# Shaping a nanobody against an Imm51 family immunity protein

The target is an Imm51 family immunity protein from Bacteroidales, or possibly one domain of it. Its site spans several strands, with neighbouring loops and helices, and mixes hydrophobic side chains with charged ones.

Target sequence: MKTNKKQSFSKKELKEFNKTIAPFLICNHEDGLYSLLLYEDNKYEHVFVECQKLPNNSVELGYPKGNGYDFEALMKKFLSETMPEDAFNQSIESTKLKVEFLRGESSKNSDKLVYDSEAGMFCVYSKNREKLMKLAVEFKKMCDDTSQLKELISHINFRED

Starting nanobody (VHH): EVQLVESGGGLVQPGGSLRLSCTTSTSISSLIRIGWYRQAPGKQRELVASILKGSLLYYADSMKGRFTISRDNARNTVFLEMNNLTTEDTAVYYCNALLLVGRGDVADYWGQGTQVTVSS

The predicted pose of the binder on its target:
């Protein structure tokens, strides 16, 4: 008798998928919770450095460094431009709501994103595995196109350090 | 290799409290996730609570309001505070950590477990 095939997405399948989105990776956190990660020292950092050489760095825009906070800002901008109507464009920002999301206390938030990046790592959580996987493919595709990446970088506000 | 050592288990009466500790051989801040699972006799291992990288805390629904996960980064230690215990909380409690072990690859590490027995 066949068991619940729709509930299994194997560790092997995820490992194979992660090869296709390098240098990004997706981690399984149980209970339908997944994260999309990007560690520092990745191939895109040189593009951010090139964008620093532009003469119009305003104090209000900050400096692009290619860190995890920068990729968080980049992802938010990417979503607003490519998927403006999608629930992924409505991230959960307050600490209280993030806790409620992770505990599953609001099912209407299941298609939203929770960002938890730091300087050393871009990190975003989702309870929708298939959408997160599709987002990862499209975001990697954009990042791999240097012209598109530079254009997007030019439109975002970076955190000051 | 990450090594995880649990302690603090034991026998406690219903309504009582217990604090579990998990000491890691590496910095907690370097882990993708660290947390607690439990396995009662004849049941599947289940997630109890975890600390996700950064600062986000996750609790399984059945543990809401009774259990608290916390950390002491200086001592590489994660705690599980368990209150209002019932016989249904009797299980072996395991510490688990998820770590990046190569480009694009992750691995789980498990402690040996500590027994919690809730009995009158």
């Amino acid at each position: 008798m066949k068991t619940n095939k729709k509930q299994s997405f194997s560790k092997k399948e995820l490992k194979e998928f992660n090869k296709t989105i390098a240098p990004f990776l997706i981690c399984n956190h149980e209970d339908g919770l997944y994260s999309l990660l990007l560690y520092e020292d990745n191939k895109y950092e040189h593009v951010f450095v090139e964008c620093q050489k532009l003469p119009n760095n305003s104090v209000e825009l900050g400096y692009p460094k290619g860190n995890g906070y920068d990729f968080e800002a980049l992802m938010k901008k990417f979503l607003s431009e490519t998927m403006p109507e999608d629930a992924f464009n409505q991230s959960i920002e307050s600490t209280k709501l993030k806790v409620e999301f992770l505990r599953g206390e609001s099912s209407k938030n299941s298609d939203k994103l929770v960002y938890d990046s730091e300087a050393g790592m871009f990190c975003v959580y989702s309870k929708n595995r298939e959408k997160l996987m599709k987002l990862a493919v499209e975001f990697k595709k954009m990042c791999d196109d240097t012209s598109q990446l530079k254009e997007l970088i030019s439109h975002i506000n970076f955190r000051e350090d | 290799e990450v090594q995880l050592v649990e302690s603090g288990g034991g026998l406690v009466q219903p309504g009582g409290s217990l604090r579990l500790s998990c000491t890691t051989s590496t910095s907690i801040s370097s882990l993708i996730r660290i947390g607690w699972y439990r396995q009662a006799p004849g049941k599947q291992r289940e997630l109890v609570a975890s600390i996700l990288k950064g600062s986000l805390l996750y609790y399984a629904d059945s543990m809401k309001g009774r259990f608290t996960i916390s950390r002491d980064n200086a001592r590489n230690t994660v705690f599980l505070e368990m209150n209002n215990l019932t016989t249904e909380d009797t299980a072996v409690y395991y510490c688990n950590a998820l770590l990046l072990v190569g480009r694009g690859d992750v691995a789980d590490y498990w402690g040996q477990g500590t027994q919690v027995t809730v009995s009158s």

Residues are numbered sequentially along each chain, not by an antibody scheme. Every structure and outcome here is a computer prediction, with no binding measured.

## Round 1

What happens when the binder changes arginine 33 to leucine, leucine 56 to aspartate and tyrosine 59 to leucine?

Result: The variant is expected to be a far weaker binder than the starting design, and has no reliable pose. Leucine cannot make Arg33's hydrogen bonds to target Asn28 and His29, while Asp56 would bring negative charge beside target Asp116. Tyr59's packing on target Arg103 is also at stake, so the blame cannot be assigned.

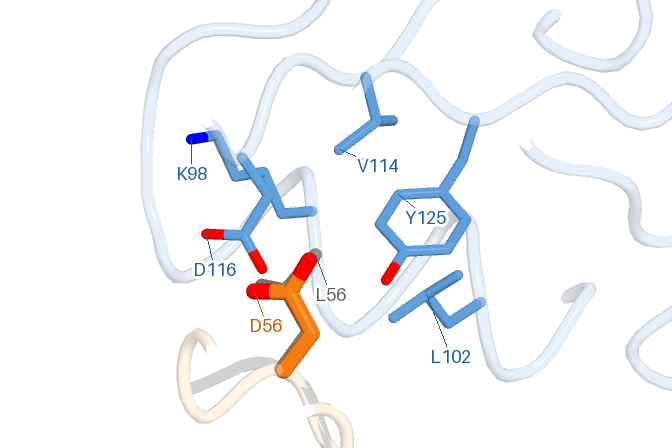
Leucine 56 to aspartate, laid onto the earlier pose near target Leu102, Asp116 and Tyr125, with the old side chain gray, the new orange and target residues blue. Dashes in these pictures mark polar contacts in a single prediction; a bond that most other predictions lack is treated as absent in the text.

## Round 2

What about tyrosine 59 to histidine, leucine 100 to phenylalanine and aspartate 105 to asparagine?

Result: This is expected to be an equally strong binder, roughly, so the starting design stays. Phe100 keeps Leu100's contact with target Tyr39 and adds Leu25. However, Asn105 gives up the salt bridge to target Lys15, and His59 only grazes target Arg103. These changes may cancel, or each may matter little.

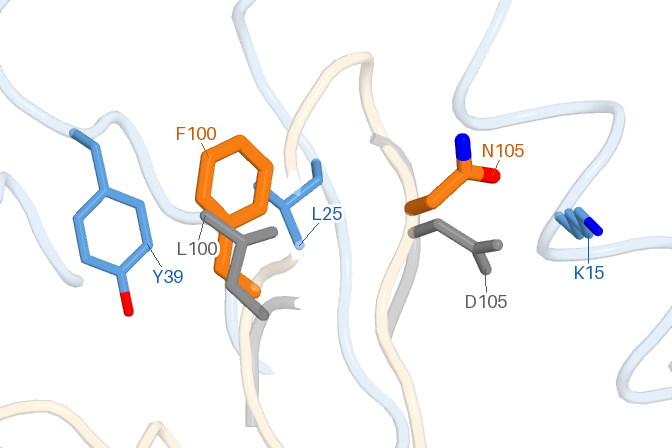
Leucine 100 to phenylalanine and aspartate 105 to asparagine, with target Lys15, Leu25 and Tyr39.

## Round 3

How does the binder fare with isoleucine 32 to leucine, leucine 52 to isoleucine and tyrosine 58 to glutamate?

Result: A much weaker binder is expected, with no dependable placement. The isomer swaps reshape packing on target Cys27 and Leu37 (position 32) and His29 and Tyr125 (position 52). Tyr58 hydrogen-bonds to target Asp31, which could repel glutamate. Any of these might be responsible.

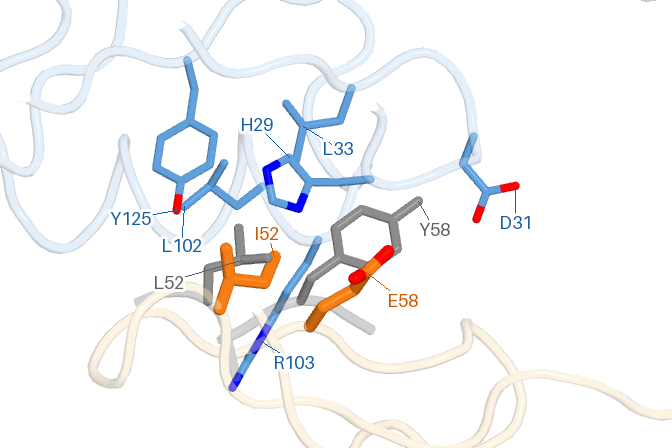
Tyrosine 58 to glutamate and leucine 52 to isoleucine, near target His29, Asp31 and Tyr125.

## Round 4

What follows from glycine 54 to arginine, leucine 57 to lysine and tyrosine 58 to histidine, all in CDR2?

Result: This variant is expected to be a stronger binder and becomes the best design so far, carrying all three mutations forward. Where glycine hardly reaches the target, Arg54 forms a salt bridge with Asp116, packs on Glu118 and hydrogen-bonds to the Ser117 backbone. His58 trades tyrosine's bond to target Asp31 for bonds to the backbone of His29, Glu30 and Leu102. Position 57 remains marginal, and binder Asp61 now sits near the like-charged target Asp31. The mutations share the credit.

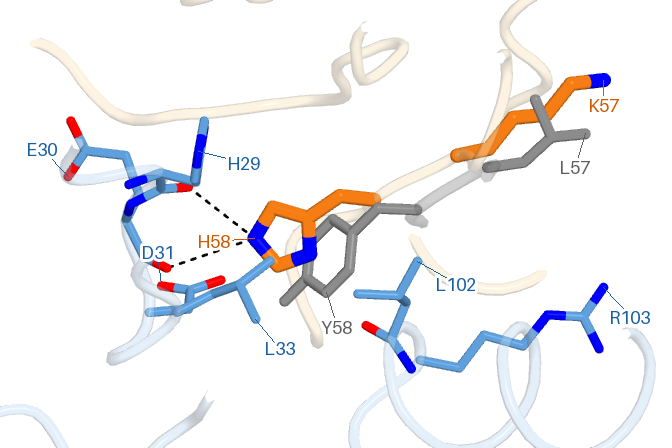
Tyrosine 58 to histidine and leucine 57 to lysine, near target His29, Glu30 and Leu102.

## Round 5

In CDR1, what does arginine 33 to threonine do?

Result: The mutant is expected to be a far weaker binder, and its pose is uncertain. Threonine is probably too short to replace arginine's hydrogen bonds to target His29 and the Asn28 backbone.

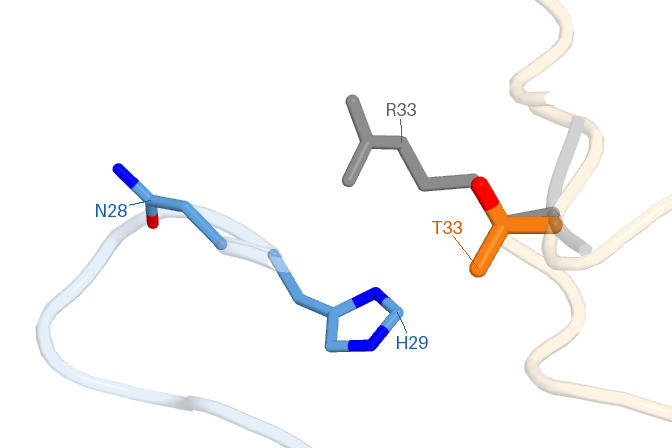
Arginine 33 to threonine, beside target Asn28 and His29.

## Round 6

And aspartate 105 to glutamate, in CDR3?

Result: No real change in strength is expected, and the mutation is not kept. Glu105 only brushes target Lys15, suggesting that aspartate's salt bridge there contributes little.

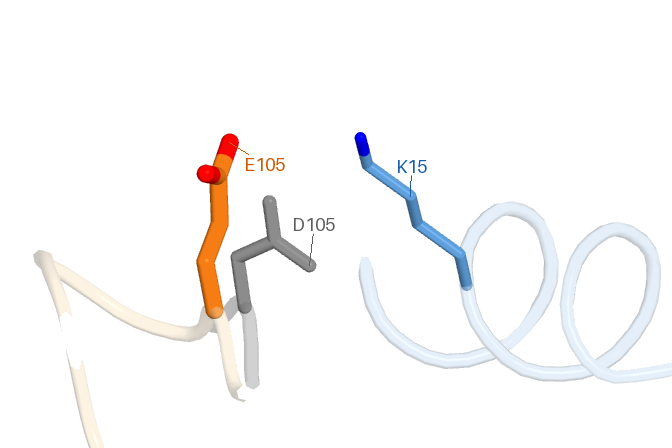
Aspartate 105 to glutamate, with target Lys15.

## Round 7

What is the effect of leucine 52 to threonine?

Result: Expect a much weaker binder, one that cannot be placed with confidence. Leu52 rests against target His29, Leu102 and Tyr125, and a smaller, more polar side chain likely leaves that space poorly filled.

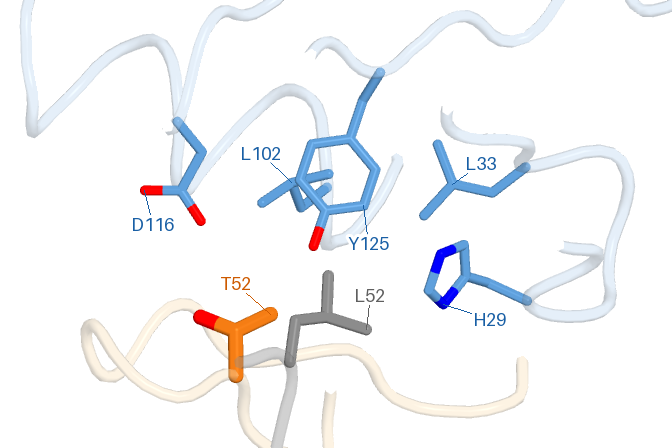
Leucine 52 to threonine, among target His29, Leu102 and Tyr125.

## Round 8

How does histidine 58 to arginine compare?

Result: It is expected to be a weaker binder. Arg58 still bonds to the backbone of target His29 and Leu102, but not Glu30. Binder Arg33 and Leu47 also lose their packing on target His29 and Glu30, so the longer side chain may unsettle its neighbours.

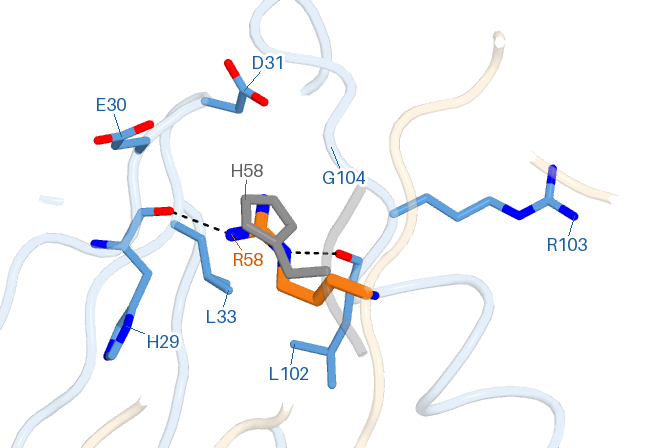
Histidine 58 to arginine, near target His29, Glu30, Leu33 and Leu102.

## Round 9

What comes of leucine 98 to tyrosine, in CDR3?

Result: The expectation is a far weaker binder, without a trustworthy pose. Leu98 lies against target Cys27, where there may be no room for a phenol ring.

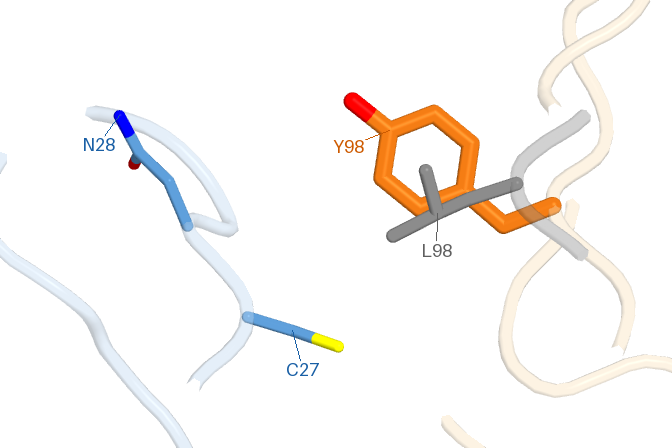
Leucine 98 to tyrosine, beside target Cys27 and Asn28.

## Round 10

What does arginine 54 to leucine bring?

Result: This mutant is expected to be a much weaker binder. Leu54 packs on target Asp116 and bonds to it through its own backbone, but the salt bridge and the bond to target Ser117 disappear. This acidic loop appears to favor a positive partner.

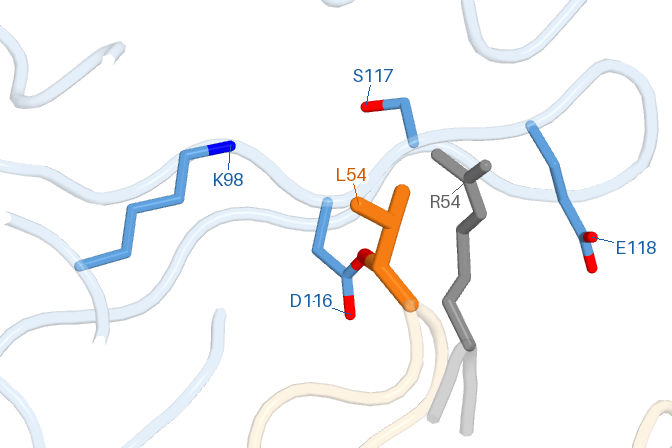
Arginine 54 to leucine, facing target Asp116, Ser117 and Glu118.

## Round 11

How does leucine 98 to asparagine play out?

Result: A far weaker binder is expected. Asn98 scarcely meets target Cys27, and hydrogen bonds from binder Arg33 and Tyr37 to target Asn28, His29 and Glu30 vanish. Together with round 9, this suggests that position 98 needs both leucine's size and its hydrophobicity.

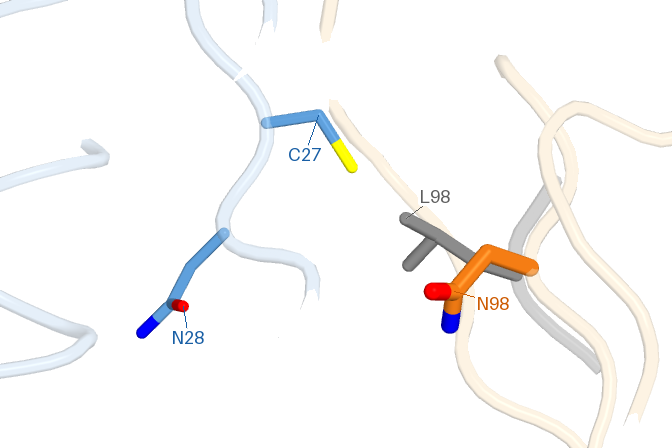
Leucine 98 to asparagine, beside target Cys27 and Asn28.

## Round 12

What does tyrosine 59 to leucine do alone?

Result: It is expected to be a much weaker binder. Neither side chain makes much target contact here, so direct contacts do not explain the drop. Binder His58 loses its hold on target Glu30 and Leu33, hinting that a ring at 59 supports its neighbour; histidine is tolerated in round 2.

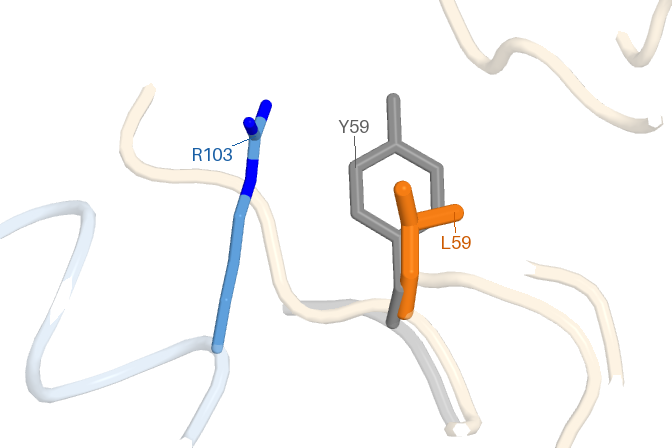
Tyrosine 59 to leucine, near target Arg103.

## Round 13

What happens with leucine 100 to valine?

Result: The mutant is expected to be a stronger binder, and Val100 joins the best design so far. It packs on target Leu25 as well as Tyr39. Binder Ile32 leaves target Cys27 and, with Lys53, gains Tyr39, while binder Arg103 reaches target Pro23. Since Phe100 also touches Leu25, the benefit may lie in valine letting the surrounding loops settle.

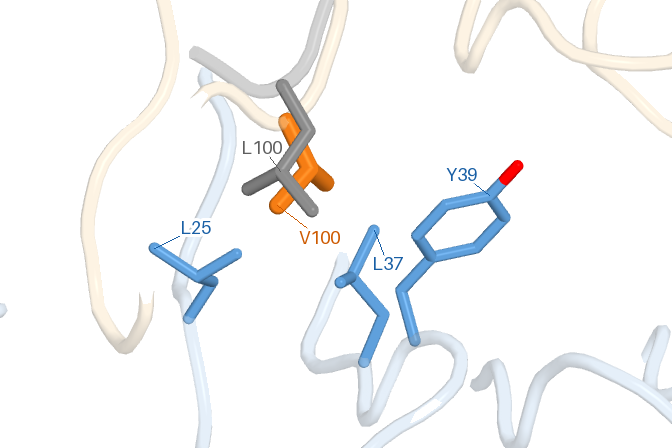
Leucine 100 to valine, with target Leu25, Leu37 and Tyr39.

## Round 14

What about isoleucine 28 to leucine, in CDR1?

Result: The two are expected to be binders of similar strength, and Ile28 stays. Neither side chain touches the target consistently.

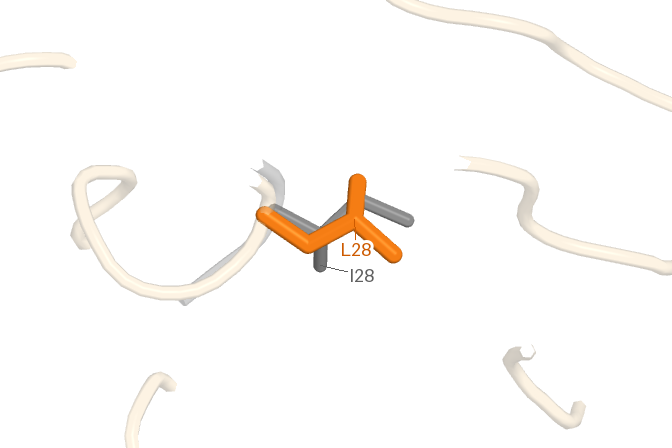
Isoleucine 28 to leucine, with no target residue close enough to draw.

## Round 15

How does valine 106 to tyrosine affect the binder?

Result: It is expected to be a weaker binder. Tyr106 keeps valine's contact with target Leu25 and adds Cys27 and a bond to the Asn28 backbone. Yet binder Arg54 loses its salt bridge, His58 its bond to target Glu30, and Ile32 its contact with target Tyr39. Local gains seem to be paid for elsewhere.

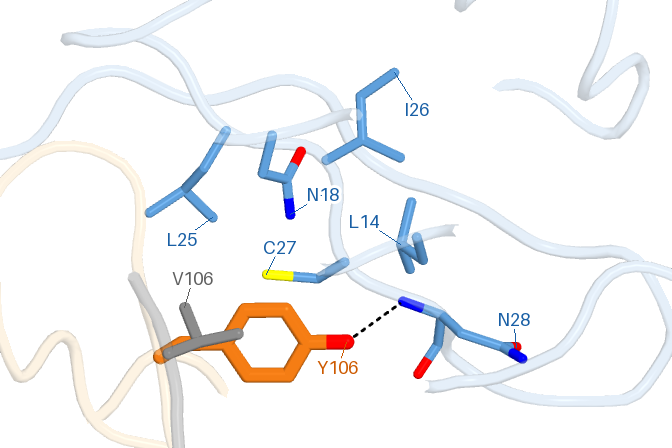
Valine 106 to tyrosine, near target Leu25, Cys27 and Asn28.

## Round 16

And valine 100 to alanine?

Result: Expect a far weaker binder. Ala100 touches target Tyr39 but no longer Leu25. Binder Ile32 and Lys53 leave Tyr39, and Arg54's salt bridge breaks. A lone methyl group is probably too small to hold this arrangement.

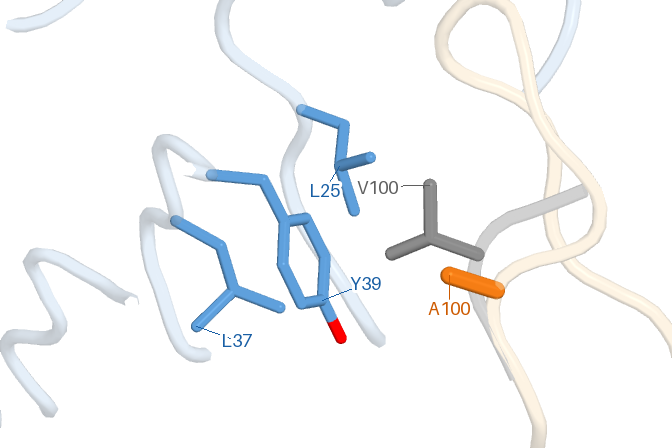
Valine 100 to alanine, with target Leu25, Leu37 and Tyr39.

## Round 17

What do leucine 52 to phenylalanine, arginine 103 to proline and valine 106 to tyrosine do together?

Result: The combination is expected to be a weaker binder. Phe52 swaps target Leu102 for Leu33, and Tyr106 adds target Cys27. Pro103 keeps target Pro23 but loses arginine's salt bridge to Asp41 and hydrogen bond to Asn42. Tyr106 sets the design back alone, so proline's share is unclear.

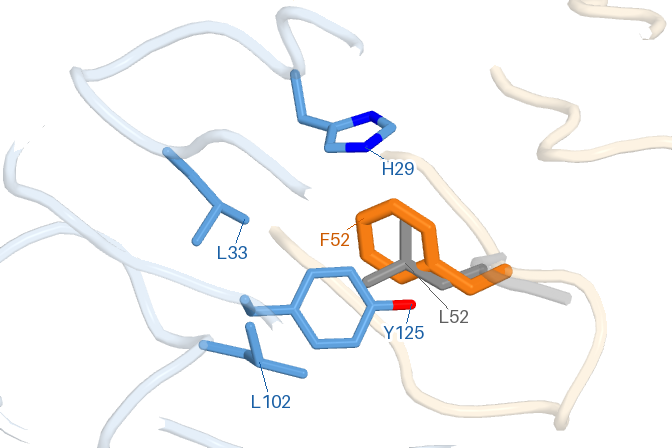
Leucine 52 to phenylalanine, among target His29, Leu33, Leu102 and Tyr125.

## Round 18

What about leucine 52 to phenylalanine, aspartate 105 to glutamate and valine 106 to tyrosine?

Result: This is expected to be about as strong a binder as the best design so far, which stays. Phe52 again reaches target Leu33, Glu105 remains peripheral, and Tyr106 spreads across target Leu14, Leu25 and Cys27. Unlike in round 15, the binder keeps Arg54's salt bridge and Ile32's contact with target Tyr39. Phe52, Glu105 or both may offset tyrosine's cost.

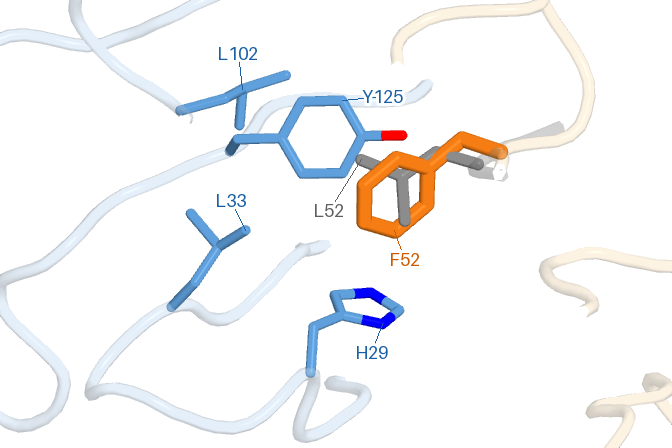
Leucine 52 to phenylalanine in this combination, with target His29, Leu33 and Tyr125.

## The resulting design

The overall best comes from round 13 and carries Arg54, Lys57, His58 and Val100. It is expected to be a far stronger binder than the start, with a confidently predicted interface.

Final sequence: EVQLVESGGGLVQPGGSLRLSCTTSTSISSLIRIGWYRQAPGKQRELVASILKRSLKHYADSMKGRFTISRDNARNTVFLEMNNLTTEDTAVYYCNALLVVGRGDVADYWGQGTQVTVSS

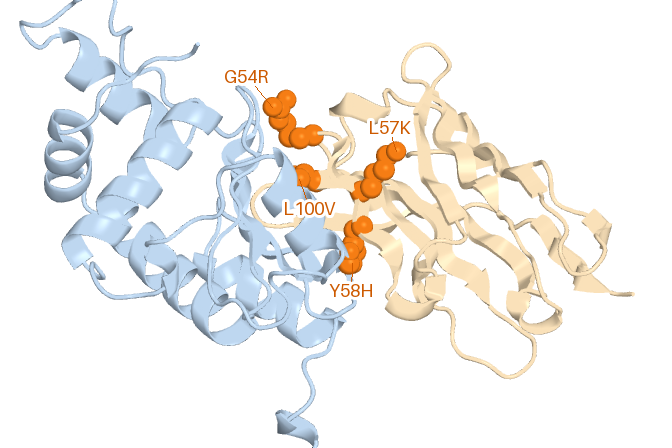
The final complex, with the target pale blue, the binder pale orange and the side chains that differ from the start as orange spheres.

## What this target wants

The predictions favor positive side chains facing the target's acidic loops: binder Arg54 at Asp116, supported by Lys53 at Glu118 and Arg103 at Asp41, though those two are not tested alone. Along target Asn28 to Glu30, they favor hydrogen bonds from binder Arg33, Tyr37 and His58, with Tyr59 kept alongside.

They also favor well-fitted hydrophobic residues on the binder: Leu52 against target His29 and Tyr125, Leu98 against Cys27, and valine at 100 and 106 against Leu25. Binder positions 28 and 105 appear tolerant of the conservative changes tried.

The predictions argue against shortening Arg33, replacing Arg54 or Tyr59 with leucine, putting small polar residues at 52 or 98, enlarging 98, or trimming 100 to alanine. Extra contacts from a bulky side chain may not help if they disturb the rest of the interface.